User: What surface of the TIGR03809 family protein from Methylobacterium does this antibody Fv cover?

Target: MDIERLAETESTLSITDRLWRAEMRKVFGSDGVLLHGFGAERQGAPGTRLRTAFEARRSAIAAWRHVRRPAA

Starting design: VH: QVQLQQPGAEVVKPGASVRLSCKASGYTFTDFDMNWVKQRPGQGLEWIGNIYPRDGETNHNEKFKSKATLTADTSSSTAYMQLSSLTSDDSAVYYCARDLQGLGIIAYWGQGTTLTVSS VL: DVQMTQSPASLSVSVGETVTITCRASENIRNYLAWYQQKQGKSPQLLVYAALNLIAGVPSRFSGSGSGTQYSLKINSLQSEDFGSYYCQHDLIAPYTFGSGTKLEIK

Predicted complex (target, then binder):
Amino acid sequence: MDIERLAETESTLSITDRLWRAEMRKVFGSDGVLLHGFGAERQGAPGTRLRTAFEARRSAIAAWRHVRRPAA
Amino acid sequence: QVQLQQPGAEVVKPGASVRLSCKASGYTFTDFDMNWVKQRPGQGLEWIGNIYPRDGETNHNEKFKSKATLTADTSSSTAYMQLSSLTSDDSAVYYCARDLQGLGIIAYWGQGTTLTVSS
Amino acid sequence: DVQMTQSPASLSVSVGETVTITCRASENIRNYLAWYQQKQGKSPQLLVYAALNLIAGVPSRFSGSGSGTQYSLKINSLQSEDFGSYYCQHDLIAPYTFGSGTKLEIK
Repeated sequence: MDIERLAETESTLSITDRLWRAEMRKVFGSDGVLLHGFGAERQGAPGTRLRTAFEARRSAIAAWRHVRRPAA
Repeated sequence: QVQLQQPGAEVVKPGASVRLSCKASGYTFTDFDMNWVKQRPGQGLEWIGNIYPRDGETNHNEKFKSKATLTADTSSSTAYMQLSSLTSDDSAVYYCARDLQGLGIIAYWGQGTTLTVSS
Repeated sequence: DVQMTQSPASLSVSVGETVTITCRASENIRNYLAWYQQKQGKSPQLLVYAALNLIAGVPSRFSGSGSGTQYSLKINSLQSEDFGSYYCQHDLIAPYTFGSGTKLEIK
């Protein structure tokens, strides 16, 4: 496992998760993540700030998962 | 509400194969890993492996790599584990469980399927 | 593969006592560690994730601690509903192995 890369992906995930949660609360209110964070609505409508935040977070999760995969 | 539904029991003969199911609801099935865990009577938990339903990628504990085949049907939100060449050592409770992926949220377990391998 | 060594295997204790369960990982797992409670005849339930974070609804008498290779679950002022089995699990890199478990029994 590449520890420096892991730390980079953890940082990116933390930043993008925080931003996505902020956009969720703007769209759905203070309980937005709790009430809406598991369904399709968490991705936001095309062209919105929520969609941009959702996609950035999804990419961060993908990078973080990739670093944690065992060597083939 | 996240729910993982598993059949309560399966009885099969030695040498056969069985496919255990785990039907998910209450969340976006394709966005979270599904894990499988074995527990023999009176014994601890063993991680078997997982699958990411979006792309079908799997990881296995080496002990189970030839024993267990993990699949997911995204159209029915159902994860499957097929166990092959069954022996009495495969008699156990098998759980499916959704893990946390960068959300800092609750992990959810099915109620388990009790598999009995008996002649 | 990361191996998890959990101790003790069992404890016989009374309500009101304080209990500490430990897990040692064979390598640094960077706080990628979870604690589970399993009551007799039930599915496991997540108590602690990322070594330190209590799941919502878990009583504050439970706490996780540790770093690197050494981790602990502490139960202050044990209650009757706390008896059962406890497991640690790492989730740094697959395979995501469990500790062998700790059975907590009424004295």

Advisor: It covers a mostly helical, arginine-rich face, along with the loop carrying F38 and a hydrophobic patch at the N-terminus. Target residues have no prefix, H: and L: mark the binder's heavy and light chains, and numbering is sequential along each chain. Every structure and outcome here comes from prediction, not from an assay. Each round is compared with the template, the best design so far.

User: What do L:Y32F and L:I93Y do?

Advisor: They bring a large predicted loss. L:Y32 hydrogen-bonds to E10 and W64, while L:I93 rests against M1, R68, R69 and P70. Phenylalanine lacks the hydroxyl and tyrosine may crowd the isoleucine's site, but the variant has no reliable pose to confirm either idea.

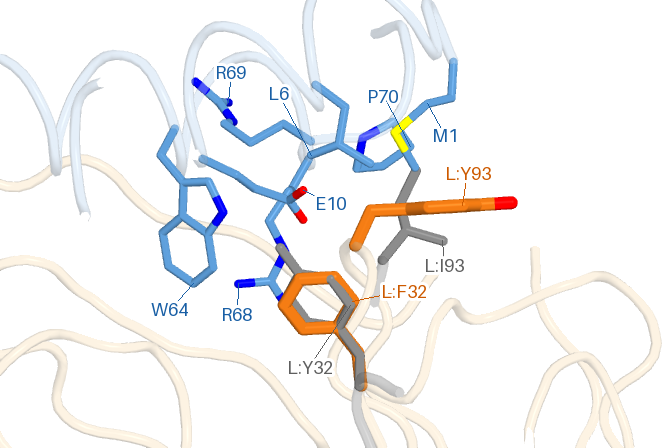
L:Y32F and L:I93Y near M1, E10, W64 and R68, with old side chains gray, new ones orange and target residues blue. These views use one predicted model apiece and draw its polar contacts as dashes; the text follows the consensus of the predictions, so the two can differ.

User: How about H:R54G with L:Y96W?

Advisor: This pair scores below the template. Glycine removes a positive charge close to R58, and tryptophan enlarges a residue that only grazes R68. Any relief from repulsion may be outweighed by loop flexibility or the bigger ring, though the new arrangement is uncertain.

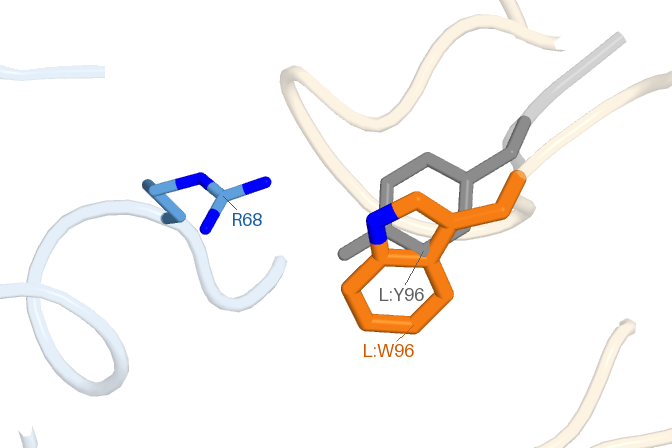
L:Y96W beside R68.

User: And H:L103F with L:L92Q?

Advisor: The variant is expected to be a much weaker binder. H:L103 and L:L92 make backbone hydrogen bonds to R21 and R68 respectively, and L:L92 also touches M1. Backbone bonds can survive a swap, so added bulk or lost hydrophobic contact is a plausible cause, but the variant cannot be placed reliably.

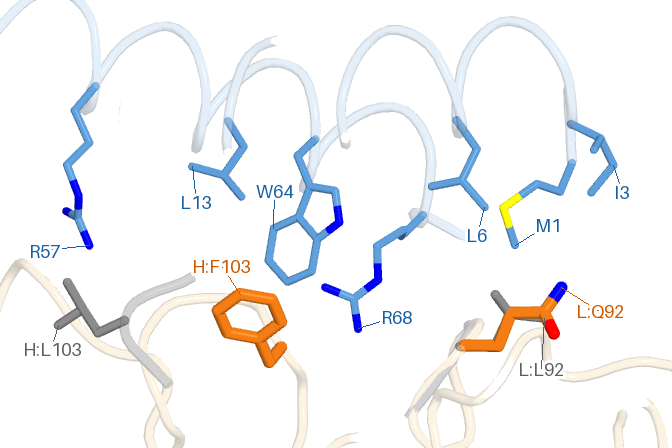
H:L103F and L:L92Q laid onto the template's pose, near M1, L13, W64 and R68.

User: What happens with H:E57D, H:I105V and L:R30H?

Advisor: They are predicted to weaken binding. H:E57 forms a salt bridge with R69, and L:R30 forms one with E10 while lying against I3 and L6. H:I105 only brushes F38. Shorter aspartate and mostly neutral histidine could compromise those bridges, although no dependable structure shows it.

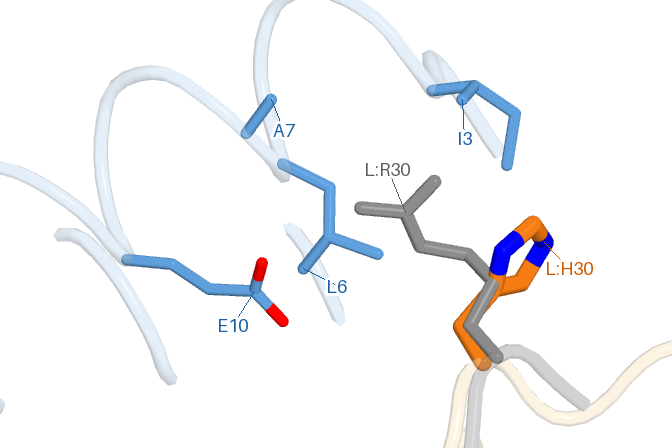
L:R30H near I3, L6, A7 and E10.

User: Suppose H:E57D and H:I105V come with L:I93S instead?

Advisor: That scores far below the template. The pose is again unresolved, but small, polar serine would poorly replace isoleucine against M1 and P70. Since the heavy-chain swaps match the previous round, L:I93S appears costlier than L:R30H in this background.

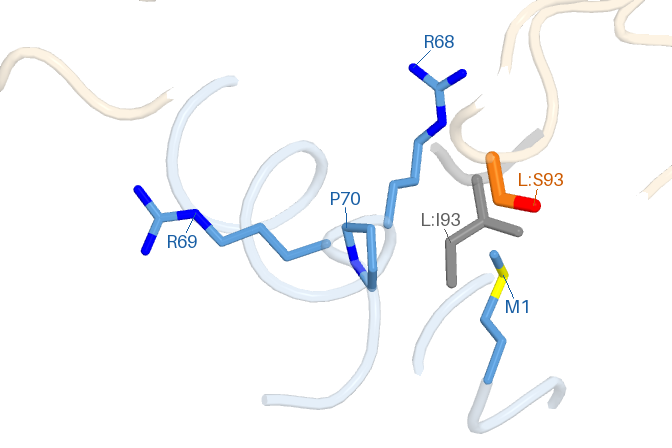
L:I93S near M1, R68, R69 and P70.

User: What about H:D55A and H:Q101N?

Advisor: The result is a predicted loss. Alanine cannot keep the salt bridge from H:D55 to R69, and asparagine shortens a residue that scarcely reaches R57 and I61. Without a trustworthy pose, the cause stays open.

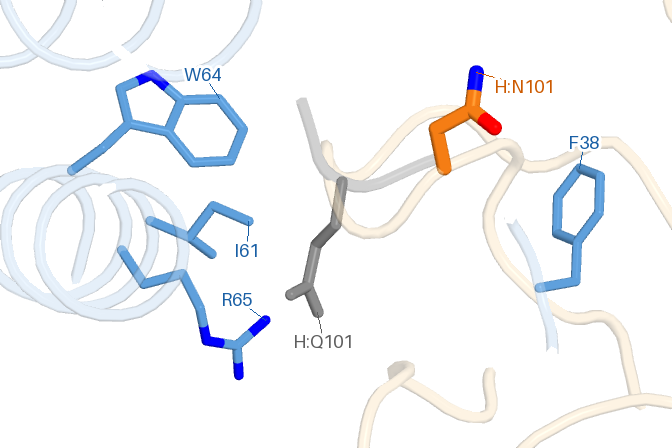
H:Q101N laid onto the template's pose, near F38, I61, W64 and R65.

User: How do H:G102E and L:I55A fare?

Advisor: They score far above the template, and both are carried forward. H:G102 only skims R57 and W64, whereas the glutamate forms salt bridges with R42 and R57 and lies against I61. Elsewhere, H:T28 and H:Q101 gain hydrogen bonds to the backbones of A40 and G37 respectively, and H:F32 meets F38, although H:D55 loses its bridge to R69.

Neither L:I55 nor its replacement makes steady target contact. The glutamate is therefore the likelier contributor, supplying negative charge between arginines, but this round does not isolate it.

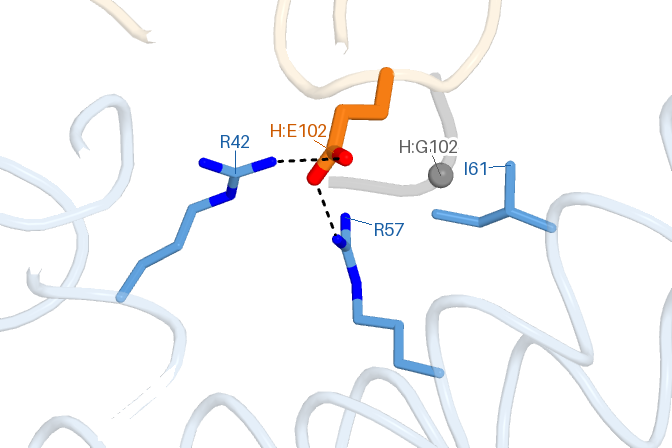
H:G102E with R42, R57 and I61, the old binder laid onto the new pose.

User: What comes of H:E102P, H:G104P and L:L92W?

Advisor: Binding is predicted to weaken sharply. H:P102 touches L13 and W64 but gives up the salt bridges, and H:P104 loses the glycine's faint contact with W64. L:W92 spreads over M1, I3 and L6 without the backbone bond to R68, and H:T28 loses its bonds to F38 and A40. The added hydrophobic contact apparently cannot replace these polar links, and the prolines may also distort the loop.

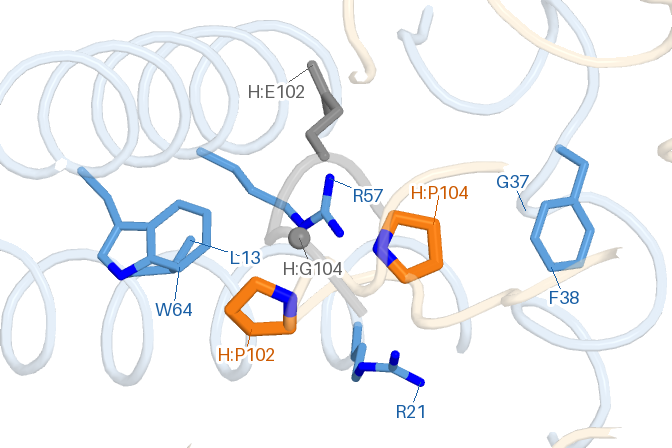
H:E102P and H:G104P near L13, R57 and W64, the old binder laid onto the new pose.

User: And H:Y27R with L:Y32L?

Advisor: This is a large predicted loss. In the template, H:Y27 leans on F38, and L:Y32 sits against E10, W64 and R68. Leucine cannot supply the tyrosine's hydrogen bonds, and arginine brings positive charge toward a positive surface. Both explanations are inferences, since the variant's placement is unclear.

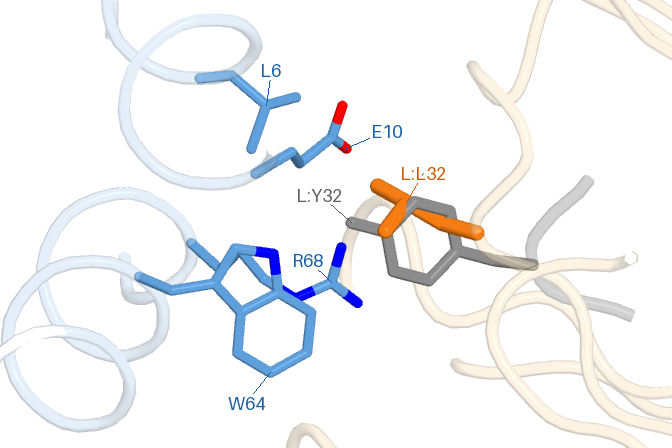
L:Y32L near L6, E10, W64 and R68.

User: What do H:Y52F and H:E102T give?

Advisor: They give a design expected to bind much more weakly. H:F52 still lies along R65, as the tyrosine does, but H:T102 has no steady contact. The links from H:T28 to A40, H:F32 to F38 and H:Q101 to G37 also go. Losing the glutamate's charge and reach seems the main problem.

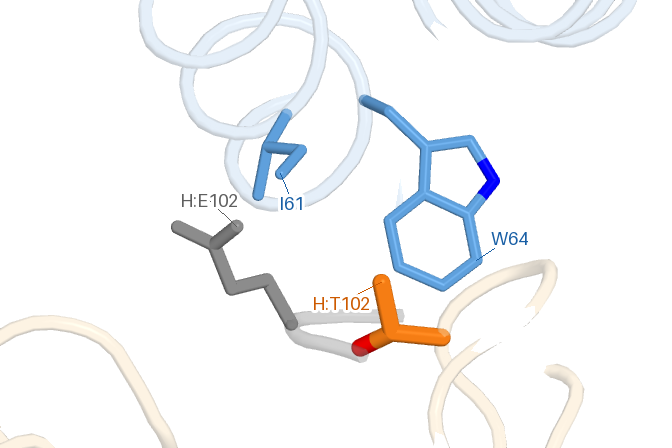
H:E102T near I61 and W64, the old binder laid onto the new pose.

User: How about H:R98H with H:E102V?

Advisor: The pair scores below the template. Histidine keeps the arginine's contact with F38, but valine makes no lasting contact in place of the salt bridges. H:I105 picks up F38, while H:Q101 lets go of G37, F38 and R57. Again, an uncharged residue seems a poor substitute for H:E102.

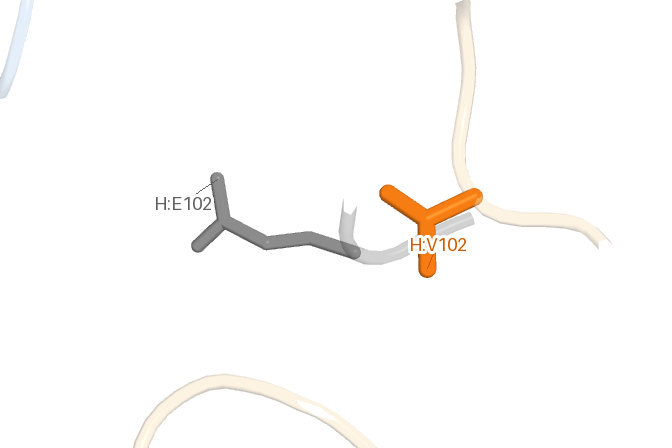
H:E102V, the old binder laid onto the new pose, with no target residue near enough to draw.

User: What about H:E102G and L:I93F?

Advisor: They are predicted to weaken binding greatly. Glycine forfeits the salt bridges, and the hydrogen bonds to A40 and G37 disappear. L:F93 keeps M1 but loses R68 and P70, suggesting that a flat ring fits less well than isoleucine. L:I55A is still present and does not prevent the loss.

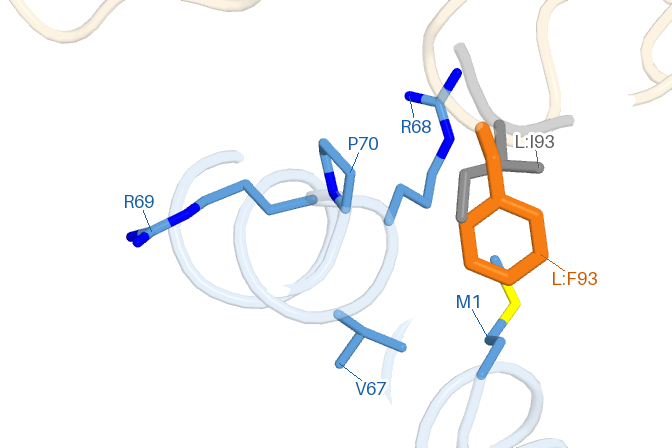
L:I93F near M1, V67, R68, R69 and P70.

User: What happens with H:D33E, H:R98Q and L:D91Y?

Advisor: They bring a predicted gain, and this variant becomes the template. H:E33 keeps the salt bridge to R65, L:Y91 keeps the backbone bond to R68, and H:Q98 has less contact with F38 than the arginine does. New salt bridges join H:D31 to R58 and H:E57 to R65, while H:Q101 loses its bond to G37. The benefit may thus be indirect, through better placement of other acidic residues, and no single swap can take the credit.

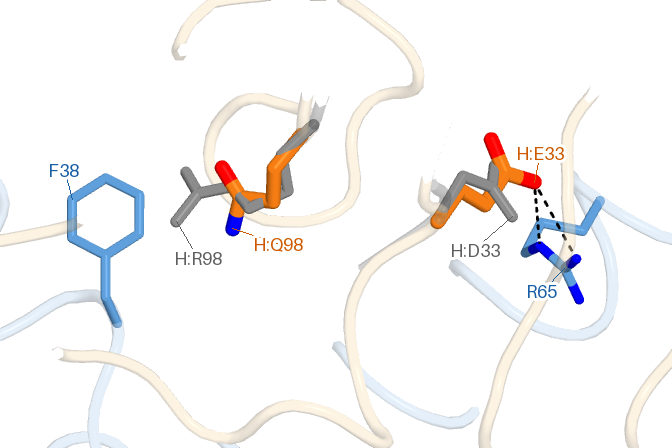
H:D33E and H:R98Q with F38 and R65.

User: How do H:E57D and H:L103I compare?

Advisor: That variant is expected to be a weaker binder. Aspartate holds R69 but loses R65, probably because it is shorter. Isoleucine only grazes L13, where leucine sits firmly. The bridge from H:D31 to R58 also goes, as do the contacts of H:V2 and H:F32 with F38.

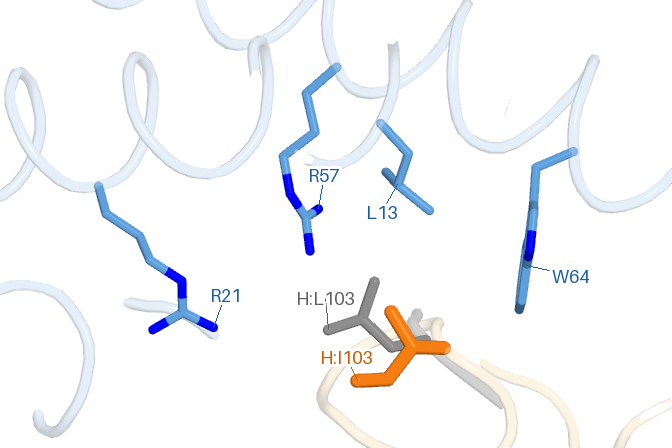
H:L103I near L13, R21, R57 and W64.

User: And H:T28I, H:L103V and L:Y32F?

Advisor: Together they score far below the template. H:T28 hydrogen-bonds to the backbones of F38 and A40, H:L103 meets L13, and L:Y32 bonds to E10 and W64. Removing the hydroxyls and shortening the leucine could loosen all these sites, but the modelled pose is too uncertain to tell.

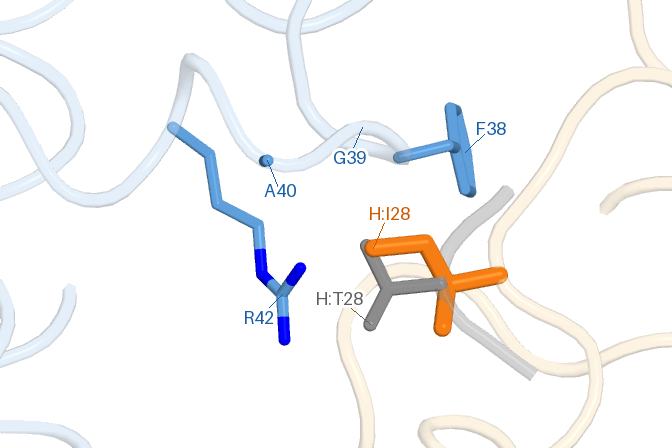
H:T28I near F38, G39, A40 and R42.

User: What do H:E57L and L:Y32S do?

Advisor: They produce a large predicted loss. Leucine touches R69 but cannot form salt bridges with it or R65. Serine hardly reaches E10 and loses W64 and R68. H:E33 also loses its bridge, and L:I93 leaves P70. New hydrogen bonds from H:D31 and H:Y52 to R65, and contact between L:L92 and L6, apparently fail to compensate.

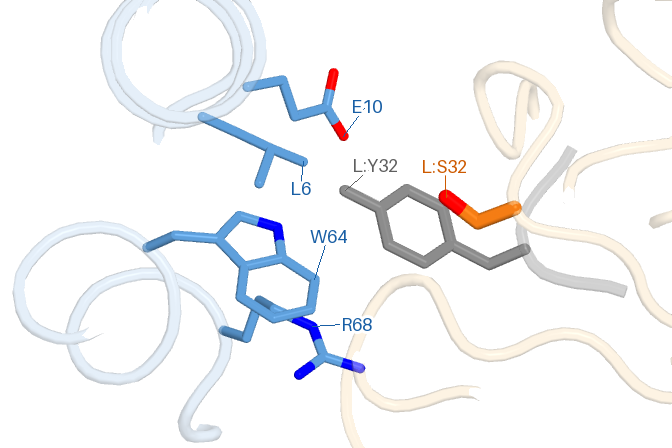
L:Y32S near L6, E10, W64 and R68.

User: Which design is best overall, and what does this target want?

Advisor: The best carries H:D33E, H:R98Q, H:G102E, L:I55A and L:D91Y. It scores far above the starting design, with a confidently predicted interface.

Its sequence: VH: QVQLQQPGAEVVKPGASVRLSCKASGYTFTDFEMNWVKQRPGQGLEWIGNIYPRDGETNHNEKFKSKATLTADTSSSTAYMQLSSLTSDDSAVYYCAQDLQELGIIAYWGQGTTLTVSS VL: DVQMTQSPASLSVSVGETVTITCRASENIRNYLAWYQQKQGKSPQLLVYAALNLAAGVPSRFSGSGSGTQYSLKINSLQSEDFGSYYCQHYLIAPYTFGSGTKLEIK

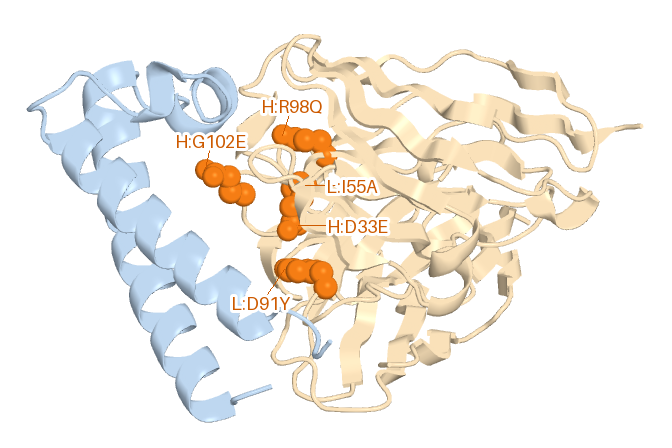
The whole final complex, with the target pale blue, the binder pale orange and side chains that differ from the start as orange spheres.

The predictions favor acidic heavy-chain residues that reach the target's arginines: H:E102 for R42 and R57, H:D31 for R42 and R58, H:E33 for R65, and H:E57 for R65 and R69. Around F38, the modelled interface uses the rings of H:Y27, H:F32 and H:Y108 and hydrogen bonds from H:T28, while H:L103 covers L13. On the light chain, the predictions favor L:R30 opposite E10, both the ring and hydroxyl of L:Y32 by E10 and W64, and aliphatic L:L92 and L:I93 by M1.

They disfavor neutralizing H:E102, shortening or neutralizing H:E57, replacing L:Y32 or H:L103, and making L:I93 aromatic or small and polar. Because every swap comes with others, these preferences are inferred from recurring patterns.